Fitting an antibody to the last helix of a DUF4160 protein

A tryptophan near the end of the chain is the landmark of this site. It belongs to the last helix of a small DUF4160 domain-containing protein from Alphaproteobacteria, and the binder facing it is an antibody Fv. Every structure and outcome here is computed, with each substitution judged by how a model rates the predicted interface rather than by experiment.

The target sequence: MMTTVTQIGKIKISVYADDHNPPHFHVASPEAVAIVRIRDVVVIGGDEAHAHVKVAIEWAKRHRERIALVWIEMNG

The starting heavy and light variable domains: VH: EVQLLQSGAELVRPGALVKLSCKASGFSITDILLHWVKQRPEQGLEWFGWISALLDLIIYDPKFQGKASITADTSSNTAYLQLSSLTSEDTAVYYCAGELFGKFKIEYWGQGTSVTVSS VL: DVLMTQTPLSLPVSLGDQASISCRSSQSLLSSFGINRLEWYLQKPGQSPKLLIYKASNRFSGVPDRFSGSGSGTDFTLKISRVEAEDLGVYYCFQGLHLPYTFGGGTKLEIK

Binder residues carry the prefix H: for the heavy chain or L: for the light chain, and target residues have none. Numbering runs sequentially along each chain instead of following an antibody scheme.

The tryptophan is Trp71, and its helix also offers Ala68, Leu69 and Ile72, flanked by the charged Arg64, Glu65 and Glu73. In the starting model, CDR-H2 lies against this helix and the loop residues Pro23, Ile38 and Arg39. CDR-H3 reaches Trp71 and the end of the chain at Asn75 and Gly76, while CDR-L1 meets Met1, Glu73 and Met74. Each round alters the working design, meaning the best one so far, and is compared with it.

What does H:L55D do in CDR-H2? The variant is predicted to bind worse. H:Leu55 nestles among Pro23, Ile38, Ala68, Trp71 and Ile72, with a backbone hydrogen bond to Arg64. With aspartate, the model cannot place the antibody reliably, so there are no new contacts to read. The likely trouble is that a charged carboxylate gives up its water and gains little in such a greasy pocket. The leucine stays.

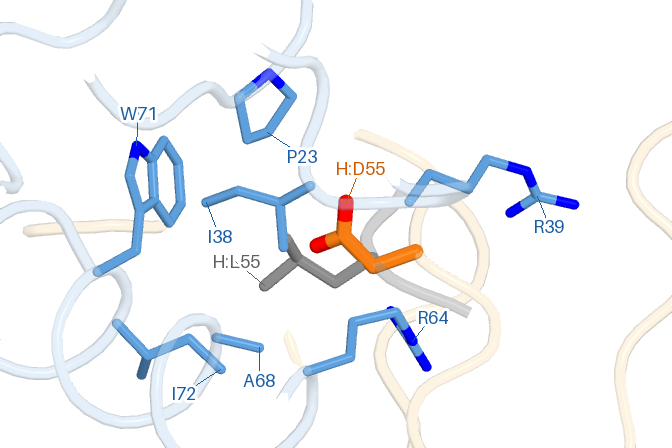
H:L55D laid onto the earlier design's pose near Pro23, Ile38, Trp71 and Ile72, with the old side chain in gray, the new one in orange and target residues in blue. Only one of the repeated predictions is pictured each time, with dashes for its possible hydrogen bonds; the text goes by what most predictions agree on, which may be fewer bonds.

How about H:L55I together with H:D56W and L:F33Y? Predicted binding is worse, and again no dependable pose emerges. Isoleucine keeps the pocket residue hydrophobic but branches closer to the backbone. Tryptophan puts a large ring where H:Asp56 rests against Arg39 and makes a backbone hydrogen bond to Arg64. Tyrosine adds a hydroxyl to L:Phe33, which lies against Met1, Glu73 and Met74. Any of these could be responsible, and none is kept.

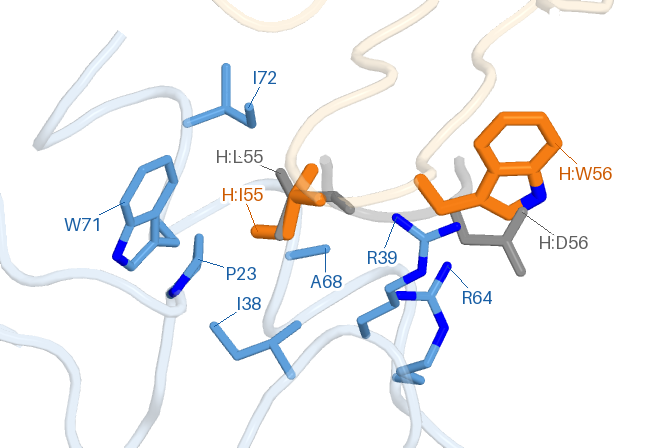
H:L55I and H:D56W, shown with target residues including Pro23, Arg39, Arg64 and Trp71.

What happens with H:F101Y in CDR-H3? This one is predicted to bind better and becomes the working design. The phenylalanine lies against Trp71, and the tyrosine holds that contact while also reaching Ile72. No hydrogen bond to the target appears for the hydroxyl, so the gain may come from a better seated ring, with a polar tip that suits a position near solvent.

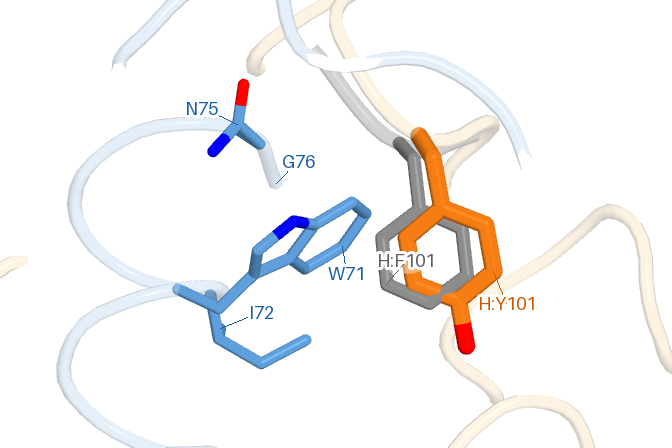
H:F101Y with Trp71, Ile72, Asn75 and Gly76.

What follows from H:F104G, further along the same loop? The prediction is about the same, so the phenylalanine remains. In the working design its ring covers Met74, Asn75 and Gly76, whereas glycine only grazes Gly76. Losing a whole ring at no clear cost suggests that this packing contributes little at this stage. A visible contact is not necessarily an important one.

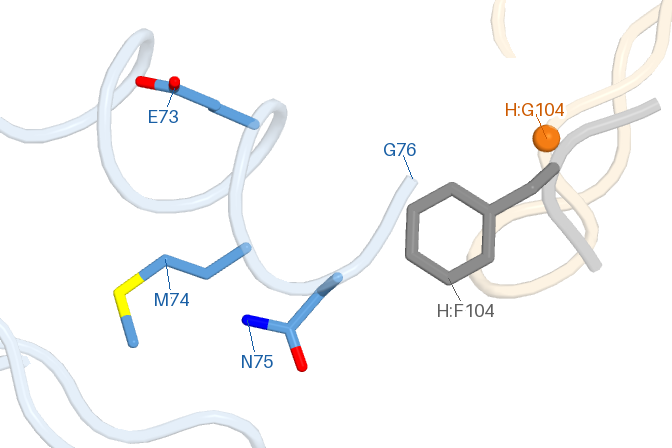
H:F104G beside Glu73, Met74, Asn75 and Gly76.

Does L:L99P in CDR-L3 make a difference? Predicted binding is essentially unchanged, and the substitution is left behind. The leucine only brushes Leu69, and the proline has no lasting contact with the target. Proline restricts the backbone, but this position at the rim seems able to accommodate it.

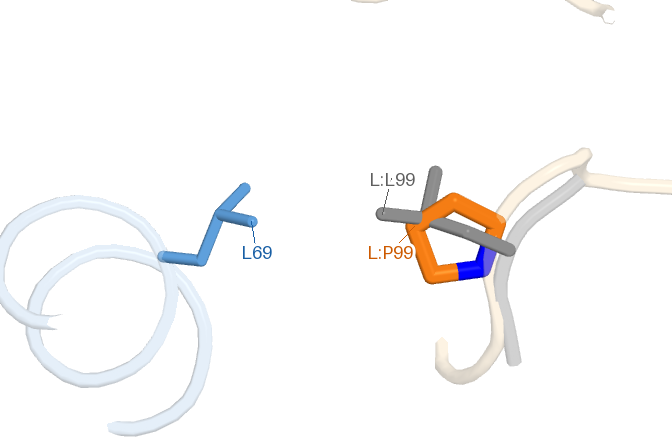
L:L99P near Leu69.

Back in CDR-H2, what comes of H:L54F? The design is predicted to bind far worse, so it is dropped. H:Leu54 sits against Pro23, right beside the pocket that holds H:Leu55. Aromatic rings often pair well with proline, yet with phenylalanine the model finds no convincing arrangement of the complex. Perhaps a flat, rigid ring fits this spot less well than leucine does, though without a pose that remains a guess.

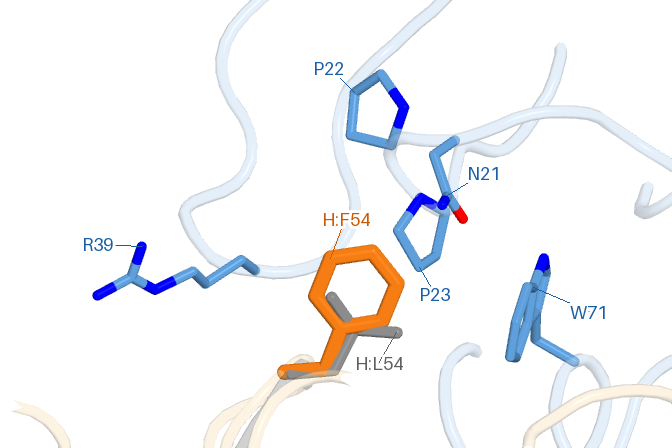
H:L54F with Asn21, Pro22, Pro23, Arg39 and Trp71.

And L:S31N, in CDR-L1? It is predicted to bind better, and it joins H:F101Y in the working design. Neither serine nor asparagine touches the target consistently, so the contacts do not explain the gain. An effect on the shape of the loop that carries L:Phe33 is possible.

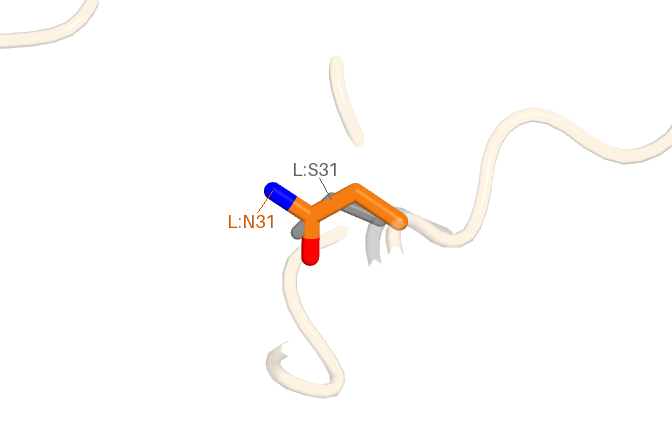
L:S31N, with no target residue close enough to be drawn.

How does H:L57V fare? The model predicts worse binding. H:Leu57, in CDR-H2, lies across Glu65 and Leu69 on the helix. Valine is a carbon shorter and branches earlier, and it gives up that packing for glancing contact with Arg64 and Ala68. Being hydrophobic is apparently not enough, and leucine's reach probably matters too. The working design keeps it.

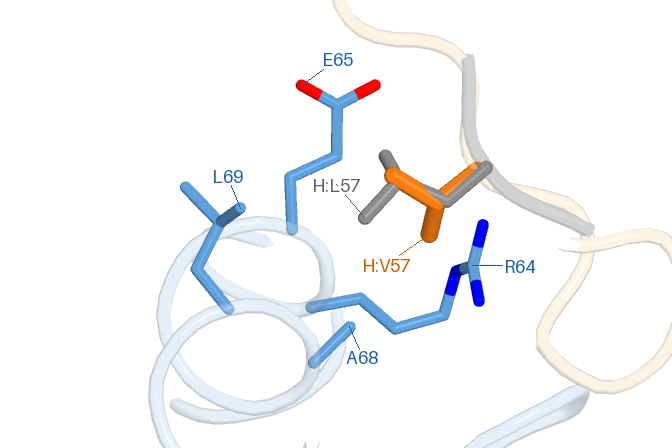
H:L57V with Arg64, Glu65, Ala68 and Leu69.

What about H:I106V, near the base of CDR-H3? The predicted result is a tie, and isoleucine is retained. Neither side chain makes steady contact with the target. Elsewhere, H:Tyr101 loses its touch on Ile72 without an evident penalty, which is a reason not to lean on that contact to explain the tyrosine's advantage.

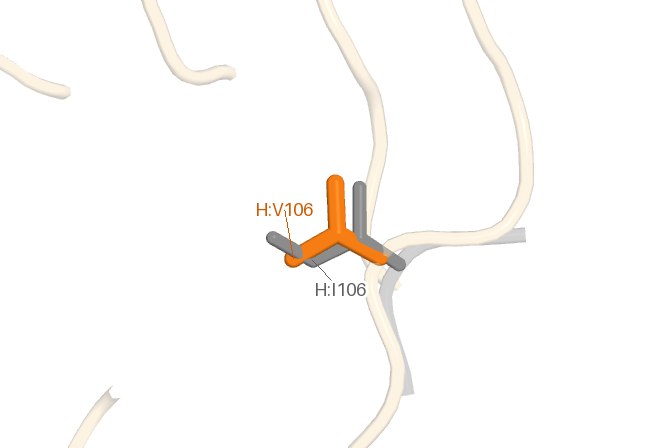
H:I106V, with no target residue within drawing range.

Where does H:L57S lead? To far worse predicted binding, so it is not adopted. Serine forms a hydrogen bond to Glu65 in place of leucine's packing on Glu65 and Leu69. The changes also spread: H:Leu55 loses Ala68, H:Ile59 loses Leu69 and H:Tyr101 loses Ile72, although L:Leu99 now settles against Leu69. An exposed hydrogen bond competes with water, and here it seems poor compensation for a side chain that helps seat CDR-H2 on the helix.

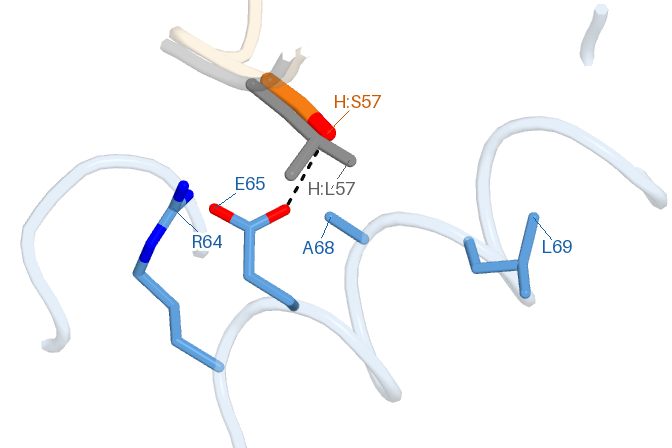
H:L57S with Arg64, Glu65, Ala68 and Leu69.

What does H:L54W bring? It is predicted to bind worse, and leucine stays once more. Tryptophan does find a pose, extending from Pro23 to Asn21, Pro22 and Trp71, so the wider contact does not account for the decline. Both aromatics tried here trail leucine, but the larger one loses less. That suggests a matter of shape rather than a simple size limit.

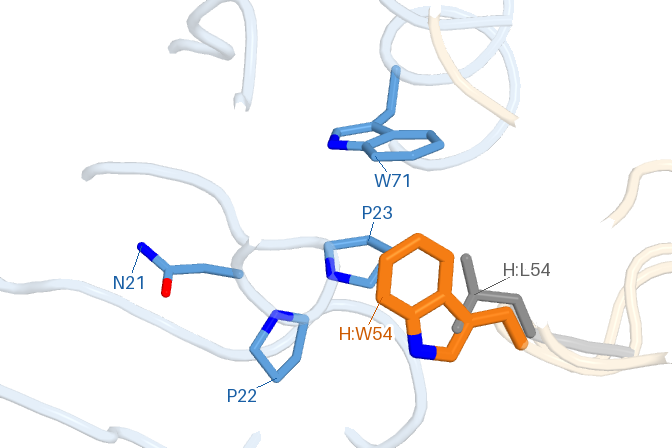
H:L54W with Asn21, Pro22, Pro23 and Trp71.

What is the combined effect of H:E99Q, H:K103G and L:S32R? The trio is predicted to bind far better, and all three enter the working design. L:Ser32, which hydrogen bonds to Glu73 in the starting model, has no stable contact by this point. Arginine in its place lies along Thr3 and Glu73 and forms a salt bridge with the glutamate, a natural match for a long, positive side chain.

In CDR-H3, H:Lys103 has no regular partner on the target, while H:Gly103 makes a backbone-to-backbone hydrogen bond with Gly76. H:Gln99 skims Gly76 just as the glutamate does, but removes a negative charge near the target's C-terminus. Each is a plausible contributor, and since they arrive together, none can claim the gain alone.

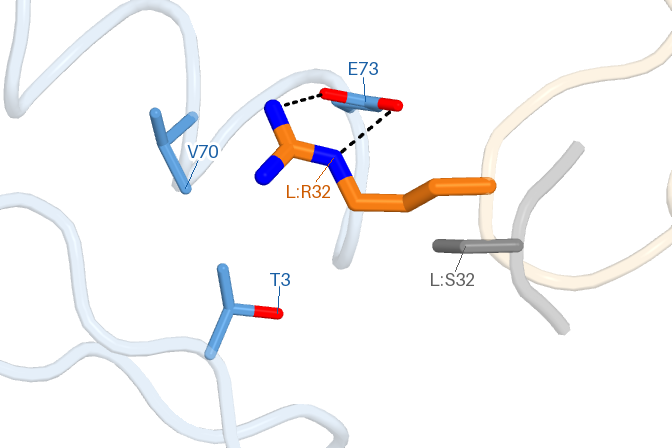
L:S32R with Thr3, Val70 and Glu73.

How do H:L57P, H:G103L and H:F104W work out as a set? Predicted binding is far worse, and all are discarded. Proline touches Glu65, Ala68, Leu69 and Ile72, but it lacks an amide hydrogen and may strain CDR-H2. Next door, H:Asp56 trades its Arg39 contact and backbone bond to Arg64 for a salt bridge with Arg64. H:Leu103 hardly reaches Gly76, and H:Trp104 lies on Met74 and Gly76 but no longer on Asn75.

The backbone hydrogen bonds from H:Gly102, H:Gly103 and H:Phe104 to Gly76 all disappear. New contacts from L:Arg32 to Thr3 and from L:Phe33 to Ala17 do not rescue the design. The lost backbone pairing is a reasonable suspect, though no single substitution can be blamed.

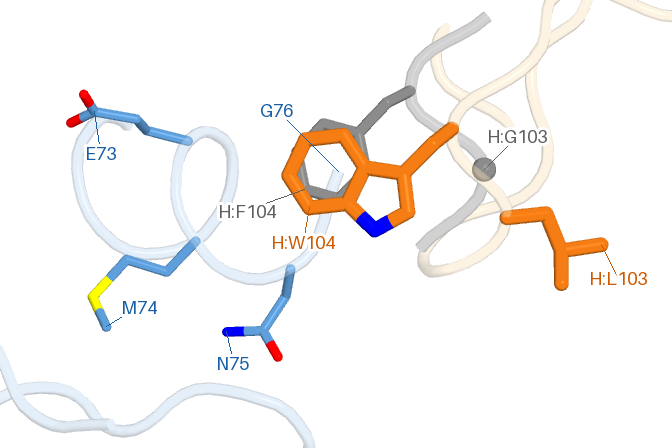
H:F104W and H:G103L with Glu73, Met74, Asn75 and Gly76.

What does H:G103H do on its own? The predicted binding holds level, and glycine stays. Histidine makes the same backbone-to-backbone hydrogen bond with Gly76. The position therefore does not seem to require glycine's small size or flexibility, and what counts may be whether the main chain stays in place.

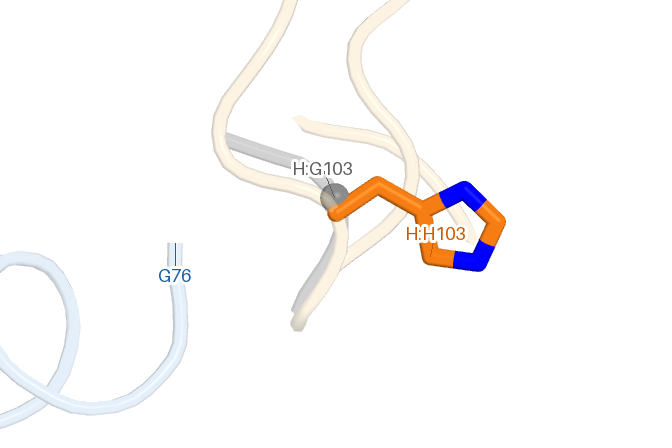
H:G103H next to Gly76.

What comes of combining H:L33I, H:L57V and H:L100R? The prediction shows no real change, and the set is not carried forward. In CDR-H1, isoleucine meets Ile72 as leucine does. In CDR-H3, H:Arg100 is as marginal to Gly76 as H:Leu100. H:Val57 again gives up Leu69, with only light contact to Arg64, Glu65 and Ala68. Since valine alone is unfavorable in an earlier design, either its companions offset it or the design now tolerates it better. This round cannot say which.

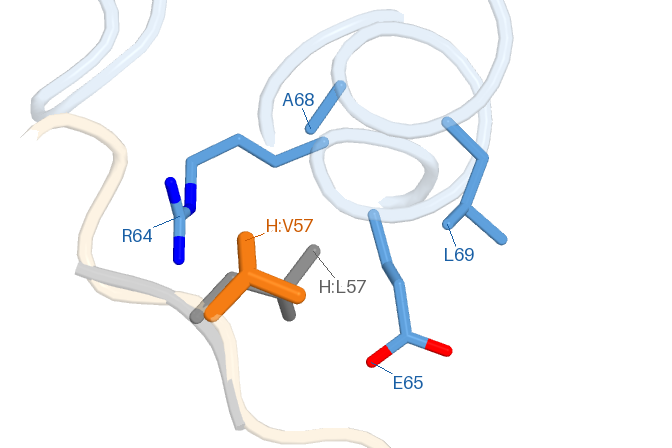
H:L57V with Arg64, Glu65, Ala68 and Leu69.

The best design overall carries H:E99Q, H:F101Y, H:K103G, L:S31N and L:S32R. It is predicted to bind far better than the start, and the model is confident in its interface.

Its sequence: VH: EVQLLQSGAELVRPGALVKLSCKASGFSITDILLHWVKQRPEQGLEWFGWISALLDLIIYDPKFQGKASITADTSSNTAYLQLSSLTSEDTAVYYCAGQLYGGFKIEYWGQGTSVTVSS VL: DVLMTQTPLSLPVSLGDQASISCRSSQSLLNRFGINRLEWYLQKPGQSPKLLIYKASNRFSGVPDRFSGSGSGTDFTLKISRVEAEDLGVYYCFQGLHLPYTFGGGTKLEIK

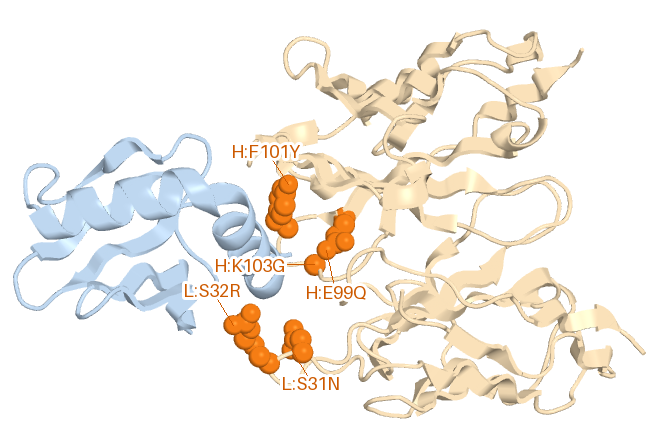
The whole final complex, with the target in pale blue, the binder in pale orange and side chains that differ from the start as orange spheres.

For this target, the predictions favor a hydrophobic CDR-H2 fitted closely to the helix: H:Leu55 in the pocket by Trp71, H:Leu54 on Pro23 and H:Leu57 across Glu65 and Leu69. H:Leu33, H:Trp50 and H:Ile59 complete the cover over Leu69 and Ile72, though none is tested alone. Against Trp71, H:Tyr101 is preferred to phenylalanine.

At the edges, the favored design pairs the backbone of H:Gly102 through H:Phe104 with the end of the target chain, where there is some freedom in side chains. It also sets the positive L:Arg32 against Glu73, with L:Phe33 by the methionines and L:Asn31 helping for reasons the contacts leave open. The predictions argue against a negative charge in place of H:Leu55, aromatics in place of H:Leu54, a shorter or polar replacement for H:Leu57, and combinations that pull CDR-H3 off Gly76.